The target is the archaeal molybdopterin synthase sulfur carrier subunit.

Target sequence: MGEEGATNAVKFTVLLFGPLAEKFGTKTLEFPLQVGSTIQDLAERMQIAEMLDNGMKVALNGEFCSPDVEIPDASEIAFLPPVSGG

Starting minibinder sequence: GPFDGFNLKNLTGDKLIEYLKEIPKYIGSKEAIKLVEEYAPKIEKAFKSKYYKKVKKRAKGFLKWLIKLSKKELKQLDKEDWETILRFILKKD

This is the structural model for those sequences.
Amino acid sequence: MGEEGATNAVKFTVLLFGPLAEKFGTKTLEFPLQVGSTIQDLAERMQIAEMLDNGMKVALNGEFCSPDVEIPDASEIAFLPPVSGG
Amino acid sequence: GPFDGFNLKNLTGDKLIEYLKEIPKYIGSKEAIKLVEEYAPKIEKAFKSKYYKKVKKRAKGFLKWLIKLSKKELKQLDKEDWETILRFILKKD
């Protein structure tokens, strides 16, 4: 699904584990964003950005990275929530 | 914690296999142990390949995350989750 005025979009898969998978009711989501969007922007769109400040880790195609990284087309982004005992 | 003895500094294929089995053993998940054993030849091959540095880096990242999970949180990881983790570690880009 594209937004009006967005001519260059990246399409990627979001992988969710543990409590995030429960929260969203799925282990995977497909997400289009504008070219140039970062993992931080994705987390904001998903309304989980505060978790990045609370120890959630992110991985791009299996490699842990900063949320400031730009999302490539056809990639897999994993959000690995922090351990907080429950 | 229960995995304080893990040494991730110089992770080898043999140690990765050992550690990935010890975590599900702690929670009694024979299914996850068996899955790791099925992936063991691929792990050994990956640690001998030109992708060794990427595999090691990914493995360290996932192990660091896994060892901080509580027992309850570890039990929430099903077979599909373990297979996804293994695929991510072994991804060839």

None of these binders has been made or tested, and all structures and binding effects are predictions.

## Lysine at 88

What happens with Phe88→Lys, which replaces a ring on the binder's fifth helix that rests against target Leu15, Gly62, Glu76 and Ala78? Predicted affinity decreases sharply from the starting design, our baseline, and no reliable binding mode emerges. This largely nonpolar patch probably resists burying a charge.

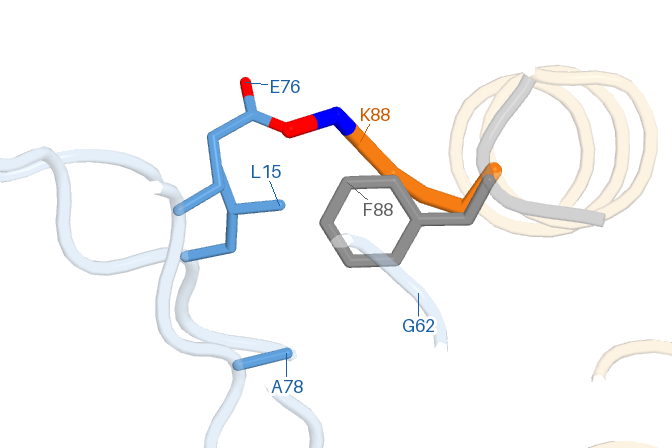
Phe88→Lys, with the old side chain gray, the new one orange, and target Leu15, Gly62, Glu76 and Ala78 blue. These views use one predicted model apiece and draw its polar contacts as dashes; the text counts only contacts that most of the models share.

## Two substitutions in helix 3

Binder Arg58 touches target Gly62, and Lys68 touches target Val83, so how do Arg58→Met and Lys68→Thr fare together? Computed binding goes down steeply. The mutant cannot be placed with confidence, and either substitution could be responsible.

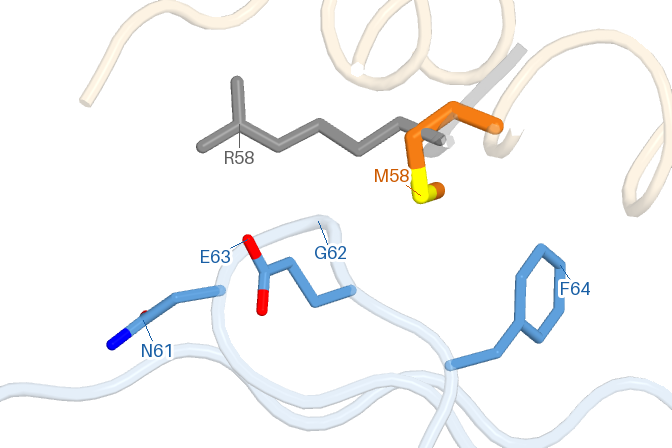
Arg58→Met beside target Asn61, Gly62, Glu63 and Phe64.

## Valine at 65, tryptophan at 81

What about Trp65→Val with Asp81→Trp? Trp65 lies against target Phe17 and Leu80 and hydrogen-bonds to the Pro81 backbone, while Asp81 touches target Phe17 and pairs with Lys27. The combination is predicted to be strongly deleterious and has no dependable pose. Losing both an aromatic surface and a salt bridge may explain it.

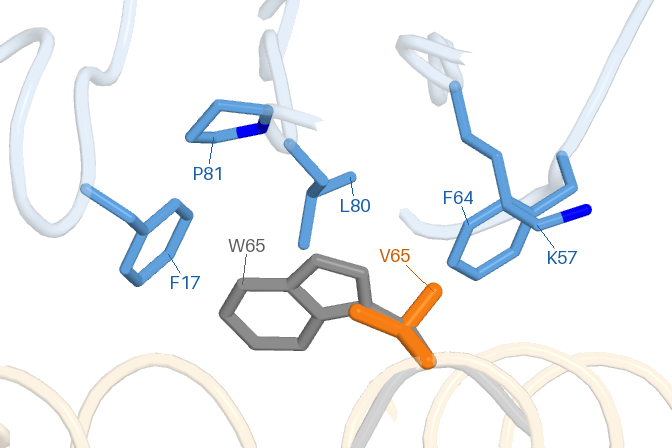
Trp65→Val laid onto the baseline pose, near target Phe17, Leu80 and Pro81.

## Three basic residues

How does the binder respond to Arg58→Met, Arg87→Ala and Lys91→Thr? On the target, Arg58 meets Gly62, Arg87 grazes Glu76, and Lys91 touches Asn61 and forms a salt bridge with Glu76. Predicted affinity decreases greatly, leaving the placement uncertain. Removing positive charge near Glu76 is one plausible cause.

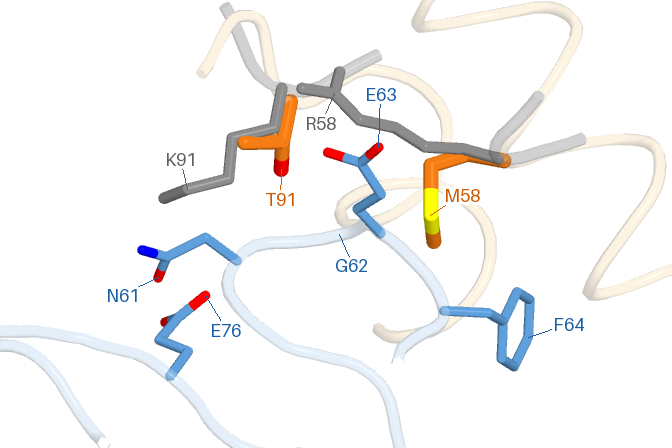
Arg58→Met and Lys91→Thr with target Asn61, Gly62 and Glu76.

## Tyrosine at 72

Does Lys72→Tyr matter, given that this helix 4 lysine has no consistent contact with the target? It is predicted to impair binding. No trustworthy pose results, and the contacts do not explain why.

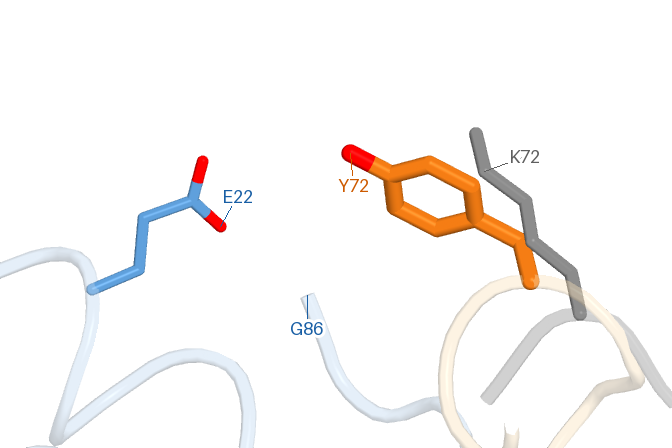
Lys72→Tyr with target Glu22 and Gly86.

## Proline at 78, glutamate at 87

Loop residue Asp78 pairs with target Lys27, and Arg87 sits at the edge of target Glu76. What do Asp78→Pro and Arg87→Glu do? Computed binding goes far down, with no settled pose. Proline cannot keep the salt bridge and glutamate may repel Glu76, though their effects cannot be separated.

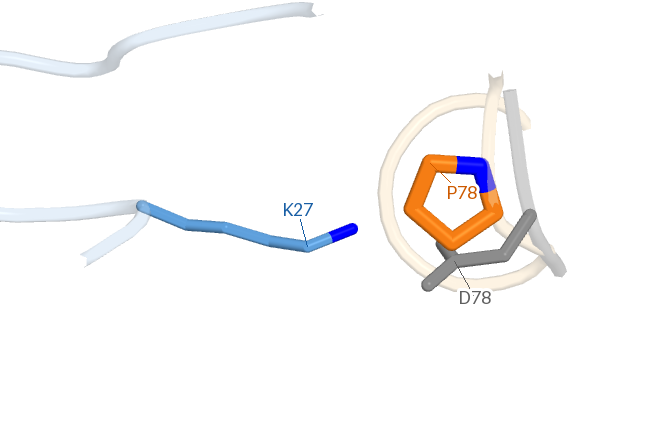
Asp78→Pro overlaid on the baseline pose beside target Lys27.

## Tyrosine at 65

What if Trp65→Tyr changes the ring that meets target Phe17, Leu80 and the Pro81 backbone? Predicted affinity increases greatly, and this mutant becomes the baseline.

Tyrosine gives up Phe17 but keeps the hydrogen bond, nestling against target Lys57, Phe64, Leu80, Pro81 and Val83. Elsewhere, the binder's own Lys57 gains a salt bridge to target Glu63, Phe62 reaches target Gly62, and Gln76 meets target Pro19. The smaller ring may let the whole helix seat more closely while still supplying a hydrogen-bond donor.

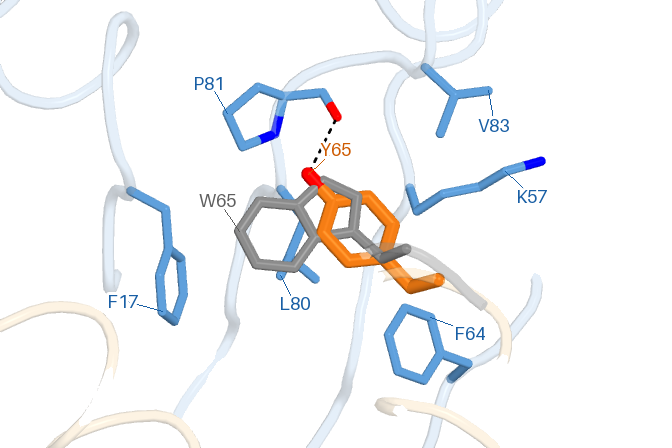
Trp65→Tyr among target Phe17, Lys57, Phe64, Leu80, Pro81 and Val83.

## Leucine at 91

How does Lys91→Leu affect the spot where lysine touches target Asn61 and pairs with Glu76? It is predicted to impair binding severely, and the binder's position becomes unclear. Leucine offers Glu76 no countercharge, which suggests that this salt bridge matters.

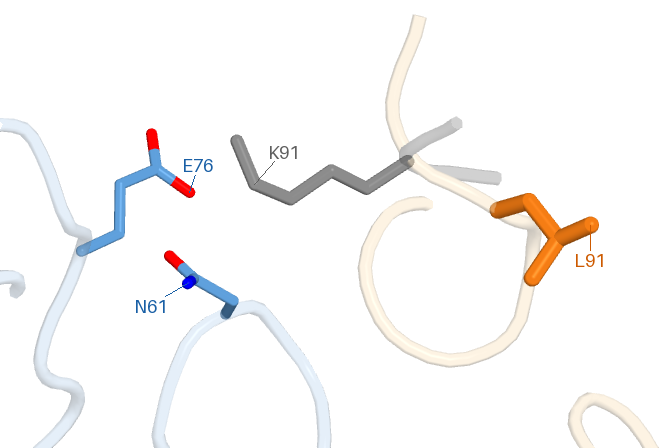
Lys91→Leu beside target Asn61 and Glu76.

## Leucine at 73, arginine at 91

What comes of Glu73→Leu with Lys91→Arg? Glu73 touches target Val83 and hydrogen-bonds to Ser84, while Lys91 engages target Asn61 and Glu76. Computed binding goes up, so both substitutions join the baseline.

Leu73 lies against target Pro19 and Pro81 instead, and Arg91 retains lysine's partners. Arg58 also gains target Glu63, and Phe88 gains target Phe17. The benefit could come from nonpolar contact with the prolines, arginine's broader charged group, or both.

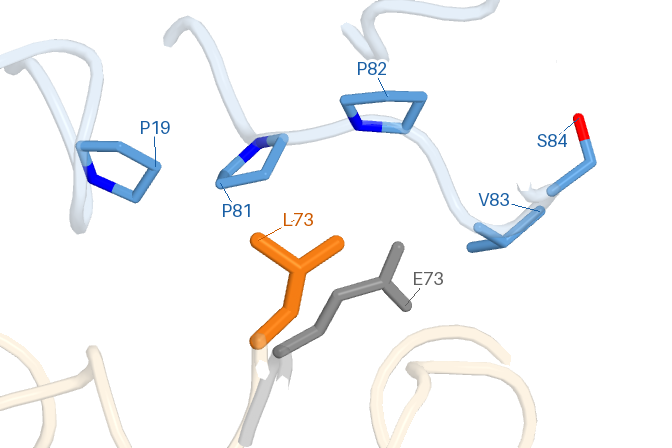
Glu73→Leu near target Pro19, Pro81, Val83 and Ser84.

## Arginine at 57, glycine at 84

Binder Lys57 pairs with target Glu63, and Thr84 leans on target Phe17, so what follows from Lys57→Arg and Thr84→Gly? Predicted affinity decreases markedly. The binder shifts, with Arg57 pairing with target Glu22 and Gly84 only brushing target Val83, and the contacts just gained by Arg58 and Phe88 disappear. Glycine may both uncover Phe17 and loosen helix 5, but it is not tested alone.

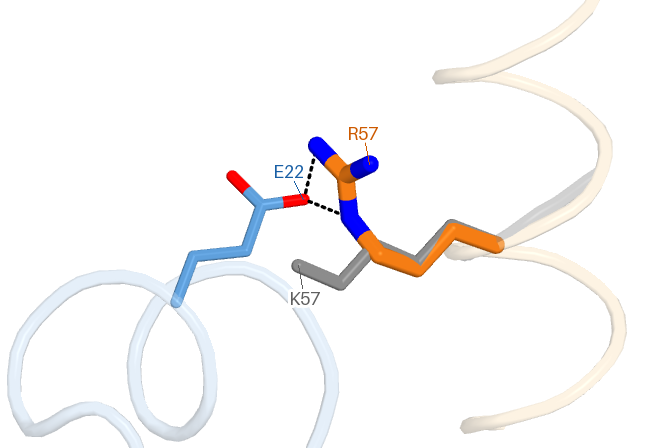
Lys57→Arg near target Glu22, with the old binder laid onto the new pose.

## Methionine at 69

Does Leu69→Met alter things where a binder loop touches target Val83? The substitution is predicted to be neutral and is not kept. Methionine maintains that contact, apparently an adequate nonpolar stand-in, although Tyr65 stops packing against target Pro81.

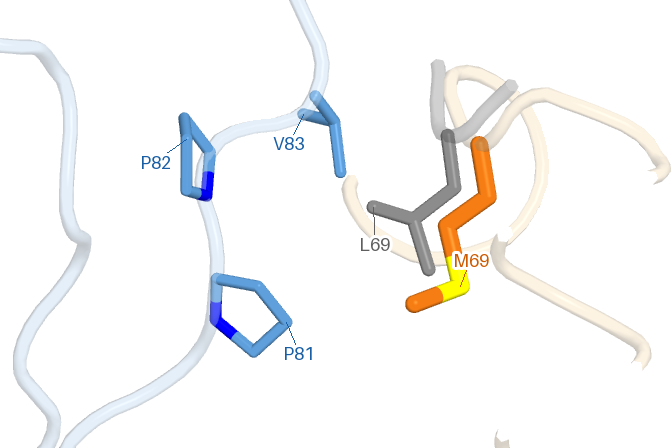
Leu69→Met beside target Pro81, Pro82 and Val83.

## Lysine at 87, glutamine at 88

What about Arg87→Lys with Phe88→Gln? Arg87 has no steady partner, whereas Phe88 now covers target Leu15, Phe17, Asn61, Gly62, Glu76 and Ala78. The pair is predicted to be highly deleterious and yields no convincing pose. A polar group at 88 is the likelier cause, echoing the earlier lysine there.

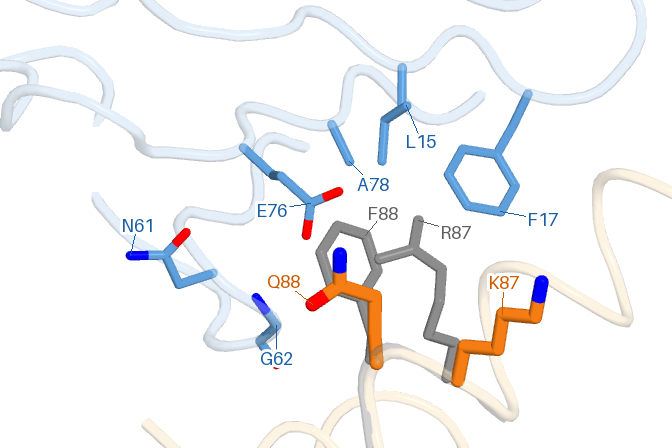
Arg87→Lys and Phe88→Gln laid onto the baseline pose, near target Leu15, Phe17, Glu76 and Ala78.

## Methionine at 88

And if Phe88→Met puts a flexible, nonpolar chain on that same patch? Computed binding is essentially unchanged, and the baseline stays. Met88 still reaches target Leu15, Asn61, Gly62 and Ala78, while Phe62 picks up target Leu80. The patch seems to need hydrophobic cover more than an aromatic ring.

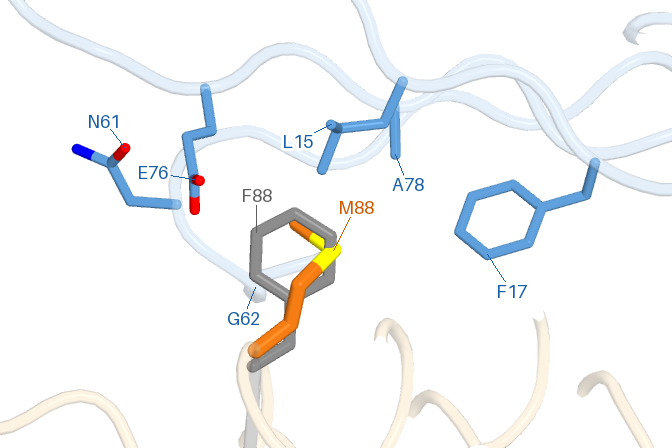
Phe88→Met with target Leu15, Asn61, Gly62 and Ala78.

## Three aromatic side chains

What do Gly61→Trp, Leu77→Tyr and Arg87→Tyr do together? Gly61 skims target Phe64, Leu77 skims target Gly18, and Arg87 lacks a regular contact. Predicted affinity decreases steeply, and no credible complex forms. The rings may be too bulky, though none can be singled out.

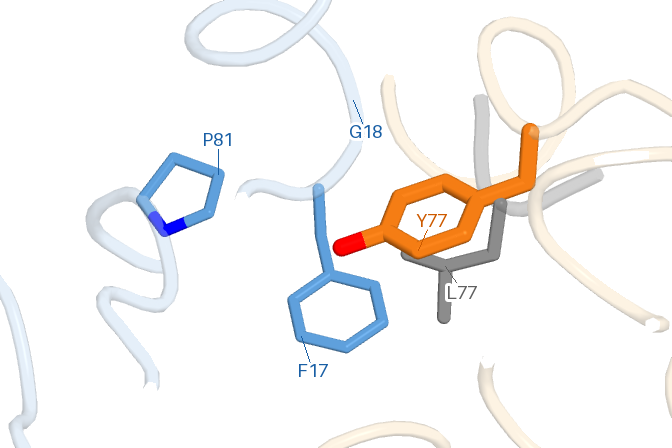
Leu77→Tyr near target Phe17, Gly18 and Pro81.

## Glycine at 68

What happens when Lys68→Gly removes a side chain resting on target Val83? Predicted affinity holds about level, and lysine stays in the baseline. The Gly68 backbone hydrogen-bonds to target Ser84, perhaps offsetting the lost packing.

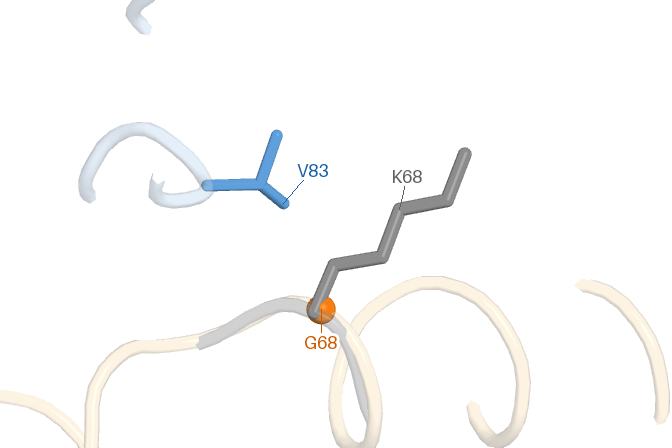
Lys68→Gly beside target Val83.

## Tyrosine at 69

How does Leu69→Tyr compare with the leucine that touches target Val83? Computed binding goes down sharply. Tyr69 contacts target Pro81 and Val83 and Phe62 gains target Leu80, while packing is lost between Tyr65 and Pro81 and between Phe88 and target Phe17. Each loss also occurs in a neutral mutant, so crowding by the rigid ring may be the better explanation.

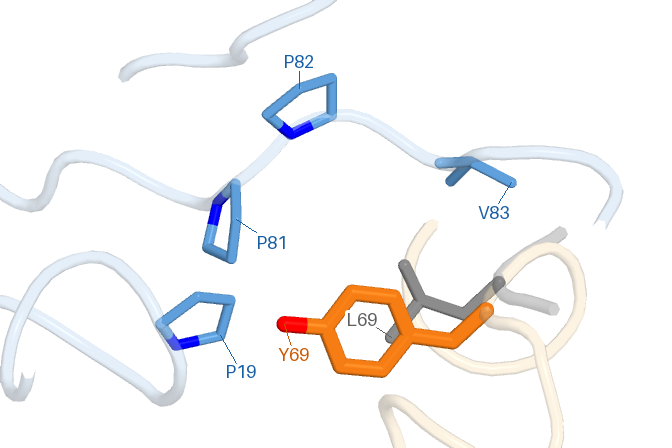
Leu69→Tyr among target Pro19, Pro81, Pro82 and Val83.

## Positions 69, 73 and 88

What results from combining Leu69→Met, Leu73→Glu and Phe88→Leu? On the target, Leu69 touches Val83, Leu73 meets Pro19 and Pro81, and Phe88 covers the Leu15 patch. The trio is predicted to improve binding and becomes the baseline.

Met69 keeps Val83, the restored Glu73 again hydrogen-bonds to target Ser84, and Leu88 sits against target Leu15, Gly62 and Glu76. Lys68 adds a backbone hydrogen bond with target Gly85. A firmer hold on the target's tail may contribute, but no single substitution can take the credit.

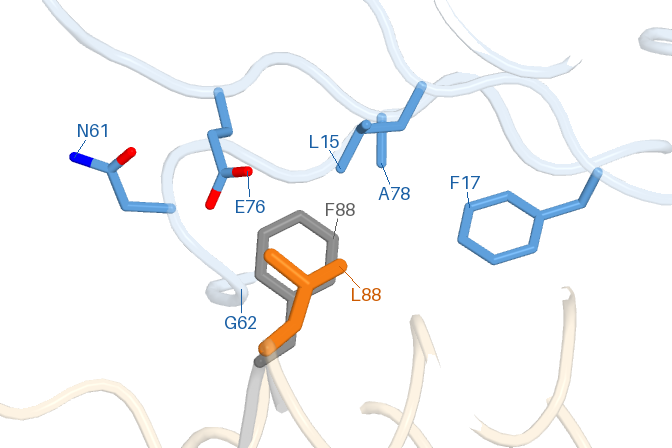
Phe88→Leu with target Leu15, Gly62 and Glu76.

## Isoleucine at 79

Does Lys79→Ile register at a helix 5 position without a stable target contact? It is predicted to be neutral and is not carried forward. Isoleucine finds no partner either, probably because this position lies outside the interface.

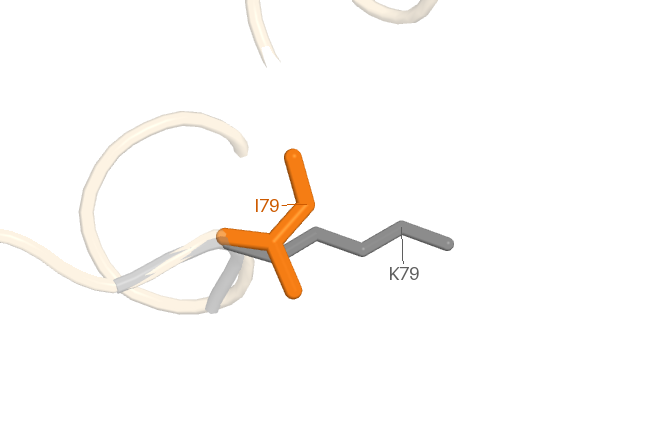
Lys79→Ile, with no target residue close enough to draw.

## Phenylalanine at 81, tyrosine at 88

What is the effect of Asp81→Phe with Leu88→Tyr? Asp81 touches target Phe17, hydrogen-bonds to the Gly18 backbone and pairs with Lys27, while Leu88 occupies the target's Leu15 patch. Computed binding goes down heavily, without a well-defined pose. Phenylalanine cannot make aspartate's polar bonds, and tyrosine's hydroxyl may suit the patch poorly.

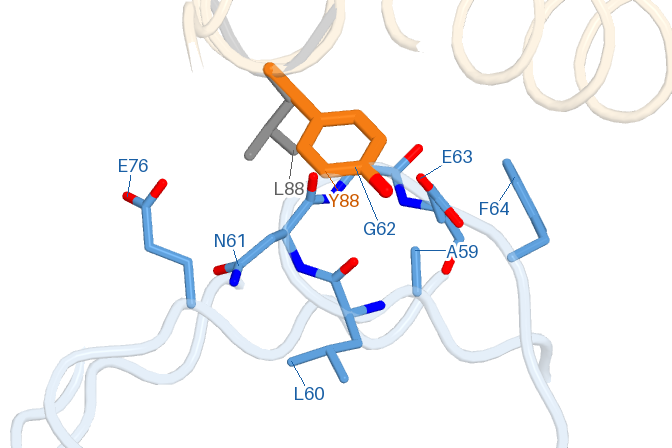
Leu88→Tyr laid onto the baseline pose, near target Asn61, Gly62 and Glu76.

## What the predictions favor

The best design overall carries Trp65→Tyr, Leu69→Met, Phe88→Leu and Lys91→Arg. Its interface is confidently modelled, and its predicted binding is far better than the starting design's.

Final sequence: GPFDGFNLKNLTGDKLIEYLKEIPKYIGSKEAIKLVEEYAPKIEKAFKSKYYKKVKKRAKGFLKYLIKMSKKELKQLDKEDWETILRLILRKD

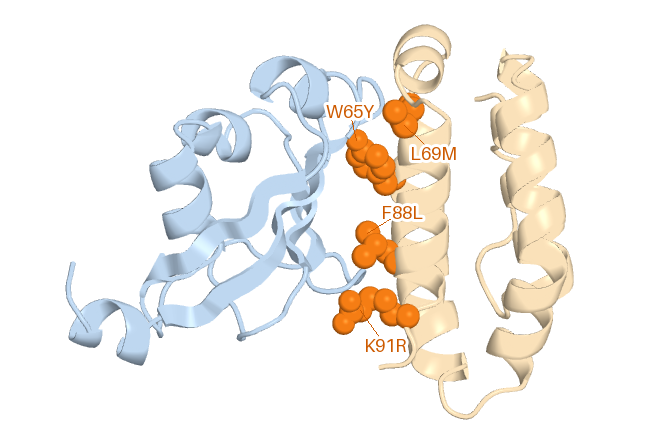
The final complex, with the target pale blue, the binder pale orange, and side chains that differ from the start as orange spheres.

The clearest preference is for tyrosine at binder position 65, packing near target Phe64 and Leu80 and hydrogen-bonding to the Pro81 backbone. At 88, the predictions favor a nonpolar side chain over target Leu15 and Gly62: phenylalanine, methionine or, in the final combination, leucine. Along the target's tail, leucine or methionine at 69 suits Val83. Position 73 can offer glutamate to target Ser84 or leucine to the nearby prolines, with neither tested alone.

Around these contacts, the favored designs keep complementary charges: lysine or arginine at 91 for target Glu76, Lys57 for target Glu63, and aspartates at 78 and 81 for target Lys27. They also retain Thr84 and Ile85 against target Phe17. Among these, only position 91 is probed by a single substitution.

The predictions argue against lysine at 88, leucine at 91, and tyrosine at 69 or 72. More tentatively, since the evidence comes from combined substitutions, they disfavor other polar groups at 88, small residues at 65 or 84, loss of the aspartates, and several bulky rings added around the interface's rim.